Target sequence: MKDEANARIEEEAIIAMLMMRAKALGEKNASDALSYEAEDSVEFSLAPPLVYHGQDEAGLQAWFDTWEGPIGGEVRDARLTVGDDVAFWSGLMRMTGTKTDGAAVDLWFRQTLGLVKQDGRWLVAHQHASVPFAMDGSGRALLDLKP

Starting binder sequence: ELEFDLFDEDGNGDVFYAFKSDAFKEALRIYRETGDEDEAIAYLKENNDEDLPFMIFAFSMFLSFYMKR

Folding the sequences together gives this model.
């Protein structure tokens, strides 16, 4: 029912929101980053546990504090599918930086975001991030894949 | 030719305002000429020293949606 001009407007609004969220994440500002997420968001993180429910600003800020300097990001093959009040985004994401213990991080992973429109704003309601694991019986996470 | 409005014509796009930087524009020109996203990002790394993590993310996201077809 929506024409292409309206679909374009919604697509640009989502992209702008995701870029502003990425800016907050890179600056390690947990409260600002969470302002772009639904209050009841769900996260399937790269790391345990299997799922996080809701926002945990203190937890996110504590994780940011394990990084020395900003957290870098890069994306390949981003795609967006937009419905009326739900959407989903996917991409290959690169996370880079240095941990406070000196460890270098440079990881490509895949991400899918579930998005909802609430009170005229697009928000991240679901995050899913993963790396493949080896299917040769070892079960090792494959941390060296690149797009 | 430009098939996307890289910037809002009056410059009022929230995120797209950040793309008015000279370094971002030159990185786009490099990508258009070479087709090499890594070369364009290398230019950004050498020529943009504020908000670099955001600029790389924004540039790569922009290419996915507005330059690669």
């Amino acid at each position: 029912m929506k024409d292409e001009a309206n679909a374009r407007i919604e697509e640009e609004a989502i992209i702008a929101m995701l870029m502003m969220r990425a800016k907050a994440l890179g600056e390690k500002n947990a409260s600002d980053a969470l302002s772009y997420e639904a209050e009841d968001s769900v996260e399937f993180s790269l790391a345990p546990p299997l799922v996080y429910h809701g926002q945990d600003e203190a937890g996110l800020q504590a994780w940011f504090d394990t990084w020395e300097g900003p957290i870098g990001g890069e994306v390949r093959d981003a795609r967006l599918t937009v419905g009326d009040d739900v959407a989903f985004w996917s991409g290959l994401m690169r996370m880079t930086g240095t941990k406070t213990d000196g460890a270098a991080v440079d990881l490509w992973f895949r991400q899918t975001l579930g998005l909802v429109k609430q009170d005229g704003r697009w928000l991240v309601a679901h995050q899913h991030a993963s790396v493949p694991f080896a299917m040769d019986g070892s079960g090792r996470a494959l941390l060296d894949l690149k797009p | 030719e430009l098939e996307f409005d890289l910037f809002d014509e009056d410059g009022n796009g929230d995120v797209f305002y950040a793309f008015k930087s000279d370094a971002f524009k030159e990185a786009l020109r490099i990508y258009r000429e070479t087709g090499d996203e890594d070369e364009a990002i290398a230019y950004l790394k050498e020529n943009n020293d504020e908000d670099l993590p955001f600029m790389i993310f924004a540039f790569s996201m922009f290419l996915s949606f507005y330059m690669k077809r």

The target was a SnoaL-like domain-containing protein, and the binder a 69-residue minibinder. At the site, a target helix carrying I15, L18, M19, A22 and K23 ran beside a strand carrying G73, E74, V75 and R76, with W89 and M93 nearby. The binder laid its fifth helix along this surface, flanked by its second and fourth. All structures and outcomes here were computed, so they are predictions of binding and not measurements.

The first variant, F19M with D51N, was predicted to be neutral. In the binder's second helix, methionine only grazed target M19, where phenylalanine had rested against it. In a binder loop, asparagine gave up the aspartate's salt bridge to target K23 but also removed a negative charge near target E27, changes that may have offset each other.

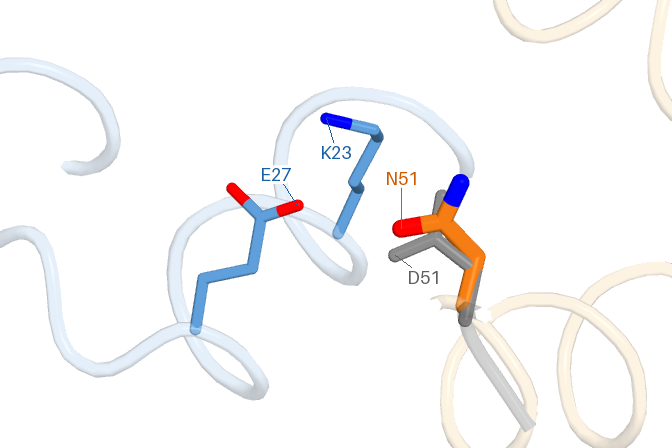
D51N beside target K23 and E27, with the old side chain in gray, the new one in orange and target residues in blue. Throughout, dashed lines are the polar contacts of just the one model drawn; some don't hold up in repeat predictions, and the text doesn't count them.

E37Y, F57L and F65N together were predicted to bind worse than the starting design. On the fifth helix, leucine lost F57's contacts with target M19, V75 and M93 and its backbone hydrogen bond to G73. Asparagine hydrogen-bonded to target W89 but left A78, R79 and L80, which F65 had covered. On the fourth helix, tyrosine traded a salt bridge with target R76 for a hydrogen bond to E74. The new polar bonds apparently could not repay these losses.

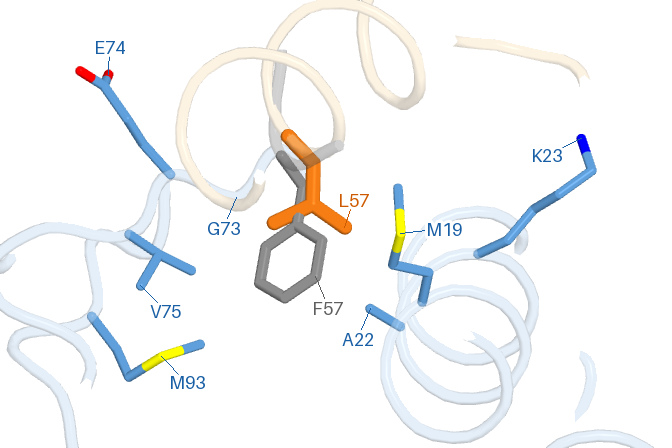
F57L among target M19, A22, G73, V75 and M93.

With D51H, F57T and S60I, predicted affinity fell sharply. No reliable bound structure emerged, so the new contacts were unknown. Threonine is much smaller than the ring it replaced, and isoleucine lacks the hydroxyl with which binder S60 could hydrogen-bond to the backbone of target V75. Either might have mattered.

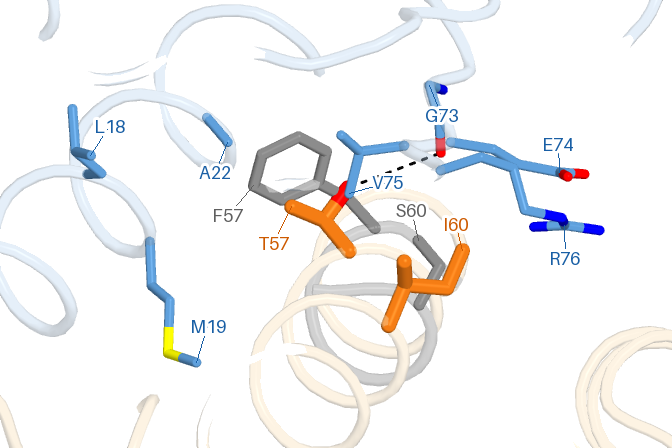
F57T and S60I near target M19, A22, G73 and V75.

The combination of E37M, D38E and S60D was predicted to be strongly deleterious, and it too could not be placed with confidence. Methionine could not keep binder E37's salt bridge to target R76, though glutamate preserved the charge at 38. Aspartate at 60 would have brought a charge against the target's strand near acidic E74, a plausible liability.

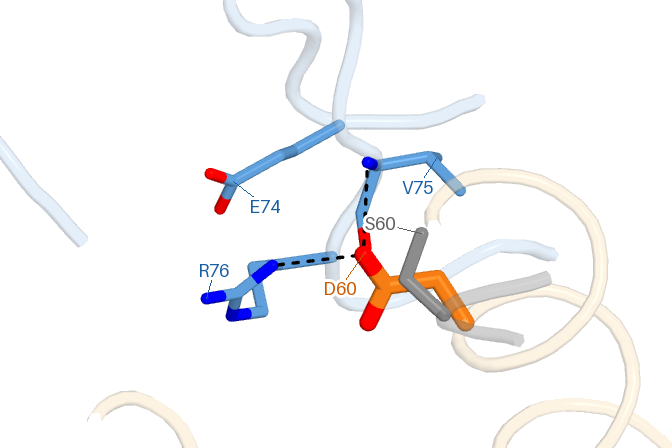
S60D beside target E74, V75 and R76.

Next came F19Y, I41K and F57R, which were predicted to bind far more weakly. Binder F19 had touched target M19, and I41 had leaned on target E74. Without a dependable complex the cause stayed open, but arginine at 57 would have put a full charge into a largely nonpolar patch.

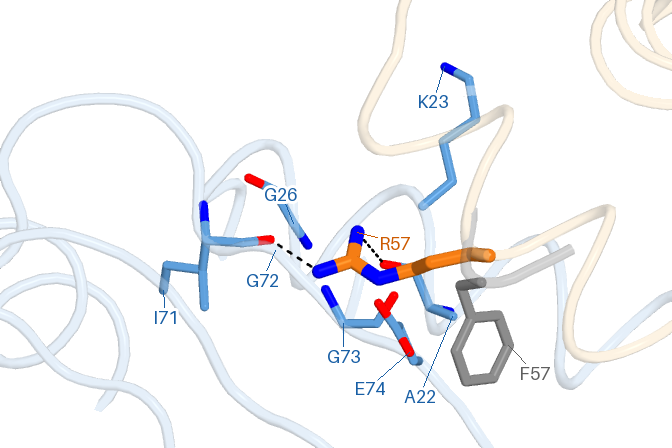
F57R with target A22, K23, G73 and E74.

Predicted affinity was lower for F19N, I41Q and F65A. Asparagine made no lasting contact, glutamine only brushed target E74 and R76, and alanine kept just a trace of F65's contact with target I15. Binder S64 also lost its hydrogen bond to the backbone of target A78. Each mutation removed nonpolar surface, which probably loosened the fit.

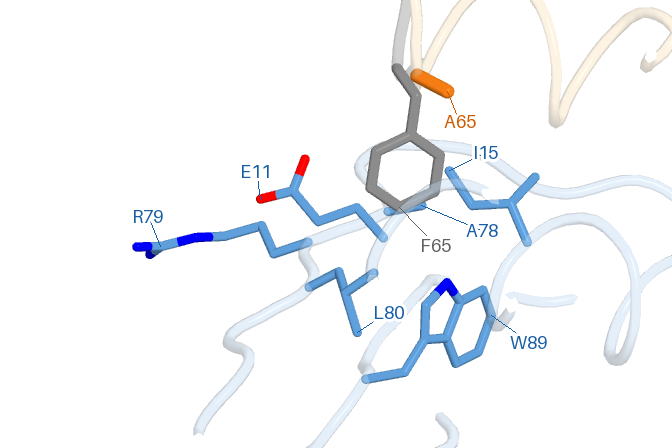
F65A facing target I15, A78, R79, L80 and W89.

A variant carrying D38Y, I41E and F54Y was predicted to bind worse. The salt bridge to target R76 moved from binder position 38 to 41, but the new glutamate also sat near target E74, so the unfavorable pairing of charges moved with it. On the fifth helix, tyrosine kept F54's contact with target K23 and lost the one with M19, perhaps because its hydroxyl suited that greasy surface poorly.

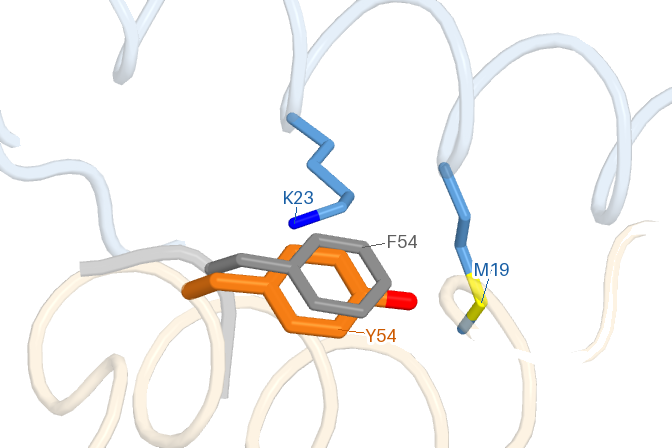
F54Y next to target M19 and K23.

F16H, D51E and F57H left predicted affinity about unchanged. Binder position 16 had no consistent target contact before or after, and glutamate at 51 kept the salt bridge to target K23. Histidine at 57 held on to target A22, G73 and V75 but lost M19, M93 and the backbone hydrogen bond. A flat ring may have been a passable substitute, and new contacts from binder N12 to target M20 and binder D14 to target K23 may have compensated.

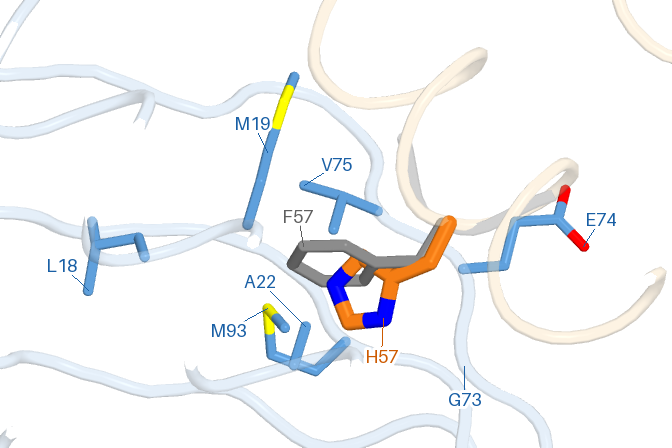
F57H among target M19, A22, G73, V75 and M93.

For I56S, F57Y and M61F, all on the fifth helix, predicted affinity fell. Serine largely gave up I56's contact with target E74. Tyrosine kept most of F57's partners but lost target M19, while phenylalanine at 61 gained target I15 and V75 and lost L18. Binder D51's salt bridge to target K23 vanished as one formed between binder K45 and target E74. These mixed changes pointed to no single cause.

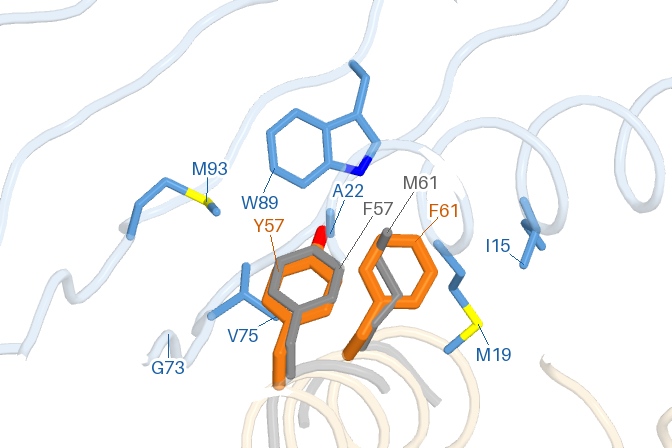
F57Y and M61F against target I15, M19, A22, V75, W89 and M93.

V15I, F16Y and M61R were predicted to bind much worse, with no trustworthy model of the complex. Binder V15 had touched target M19 and M20, and isoleucine was a conservative replacement. The likelier problem was arginine at 61, since the methionine there had nestled among target L18, M19 and W89, where a charge would be costly to bury.

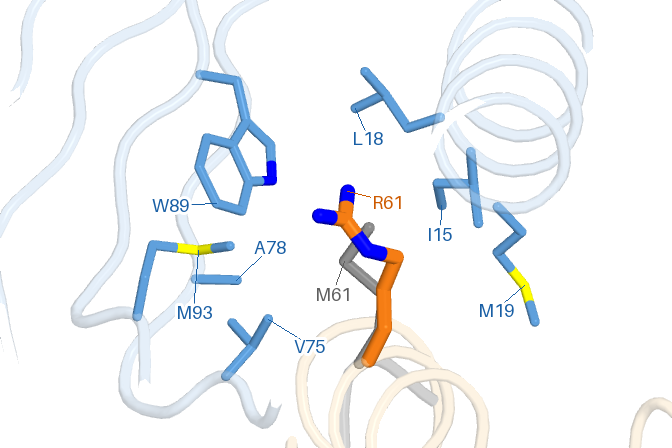
M61R near target I15, L18, M19 and W89.

Predicted affinity dropped steeply with S60D, S64G and K68M, and the binding position was again uncertain. Methionine removed a positive charge near target R76, but the other mutations replaced the binder serines that had hydrogen-bonded to the backbone of target V75 and A78. Glycine also tends to destabilize helices. The starting sequence remained the best design so far.

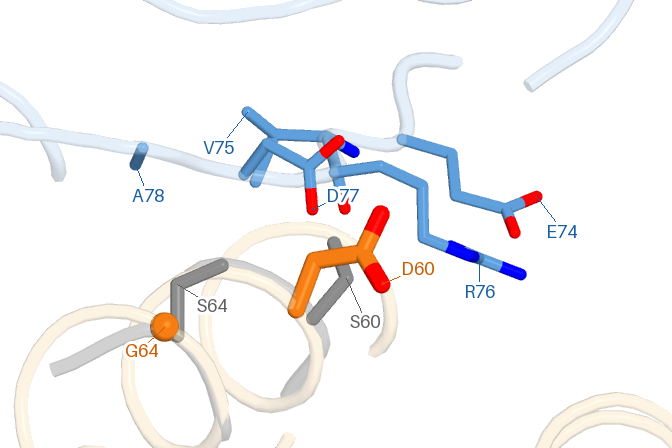
S60D and S64G near target V75, R76, D77 and A78, with the variant laid onto the earlier design's pose.

D51N, P53F and S64D were predicted to bind more tightly, and all three were carried forward. Proline at 53 had touched only target P70, whereas phenylalanine spread across A22, L25, G26, I71, G72 and G73. Glycines have no side chain, which can leave room for a ring to lie flat. Aspartate at 64 hydrogen-bonded to the backbone of target D77 as well as A78, and asparagine at 51 swapped the salt bridge for a hydrogen bond to the backbone of target K23. The ring's broad footprint was an appealing explanation, but no variant isolated it.

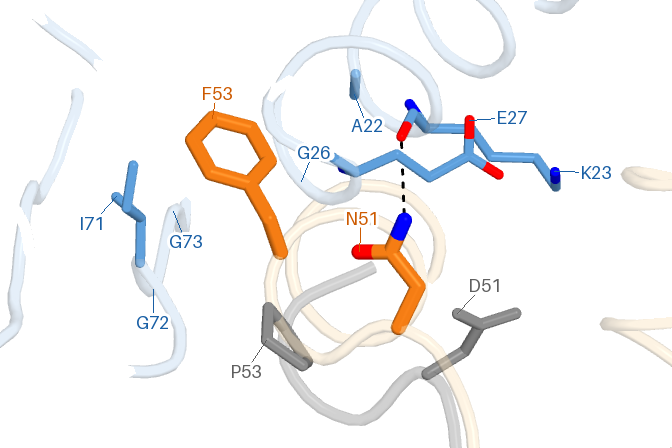
P53F and D51N beside target A22, K23, G26, I71, G72 and G73.

Added to that design, V15I and A58V were predicted to be beneficial, giving a new best design so far. On the binder's second helix, isoleucine kept the contacts with target M19 and M20 and also reached A16. On the fifth, valine met target M19 as alanine had. Slightly larger nonpolar side chains probably filled the space better, even though binder F19 lost touch with target M19 and binder R69 lost a salt bridge to target E11.

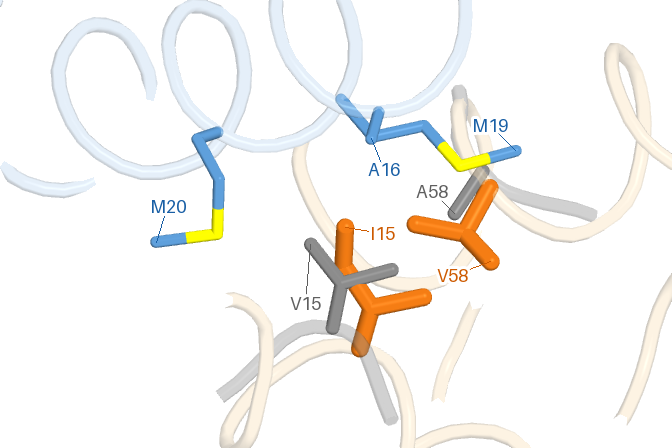
V15I and A58V around target A16, M19 and M20.

N12D, M61F and K68F were predicted to be highly deleterious relative to this design, and yielded no convincing complex. Binder N12 and K68 had been loop residues with only glancing contacts, while M61 sat against target L18, V75 and W89. As in the earlier variant with M61F, a rigid ring may have fitted less well than flexible methionine.

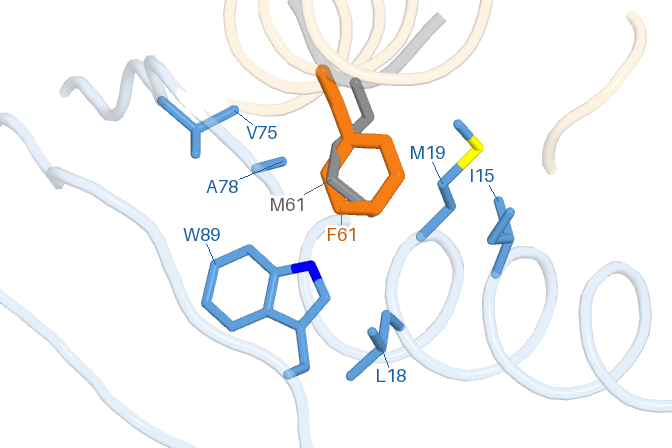
M61F among target L18, M19, V75 and W89.

The pair D10E and F62Y was predicted to be neutral and was not kept. Binder position 10, in a loop, stayed clear of the target, and either ring at 62 only skimmed target M19. These conservative changes had little interface to alter.

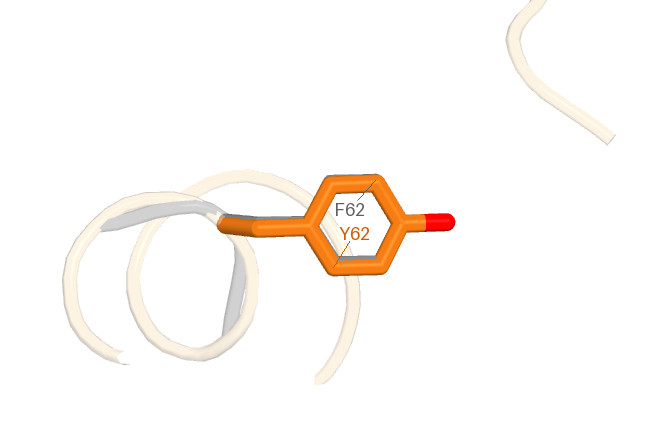
F62Y, with no target residue close enough to be drawn.

With F54L, F57M and D64E, predicted affinity was far lower than for the best design so far. Leucine lost F54's contact with target M19. Methionine at 57 regained the backbone hydrogen bond to target G73 but lost L18, M19 and A22. Glutamate kept the backbone hydrogen bonds at 64, yet its charge sat near target D77, and binder N51 lost its bond to target K23. A weaker hold on the target's helix and added repulsion may both have contributed.

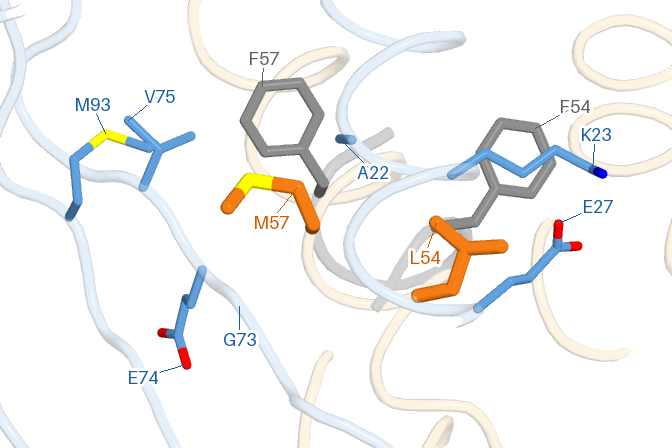
F57M and F54L near target A22, K23, G73, V75 and M93.

The best design overall carried V15I, D51N, P53F, A58V and S64D. It had a confidently modelled interface and was predicted to bind far better than the starting design.

Final binder sequence: ELEFDLFDEDGNGDIFYAFKSDAFKEALRIYRETGDEDEAIAYLKENNDENLFFMIFVFSMFLDFYMKR

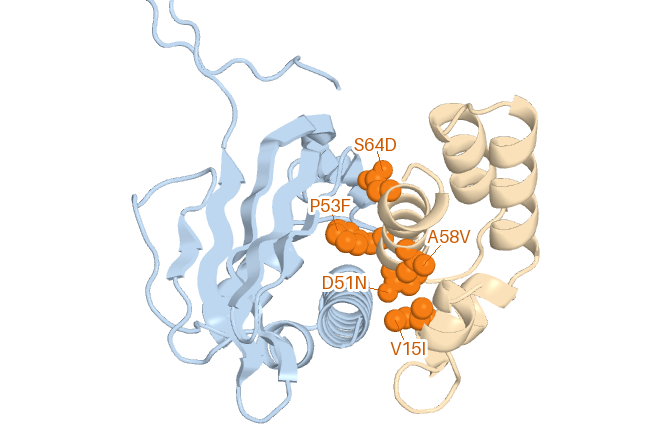
The whole final complex, with the target in pale blue, the binder in pale orange and the side chains that differ from the start as orange spheres.

Because the mutations came in groups, lessons about single positions remain inferences. The predictions favored a fifth helix lined with nonpolar side chains: binder F53 over the target's glycine-rich patch, F54 and F57 against M19 and its neighbors, flexible M61 beside L18 and W89, and F65 between I15 and L80. Modestly larger aliphatic residues at binder positions 15 and 58 were favored around target M19. Short polar side chains suited the target's exposed backbone, with binder N51 at K23, S60 at V75 and D64 at D77 and A78. At the edge, the favored design kept binder E37 and D38 paired with target R76, and I41 and I56 against target E74.

The predictions argued against arginine at binder position 57 or 61, phenylalanine at 61, small residues at 65, bulk or charge at 60, and glycine or glutamate at 64. Every variant that replaced F54 or F57 was predicted to bind worse, except the one with histidine at 57, which only broke even.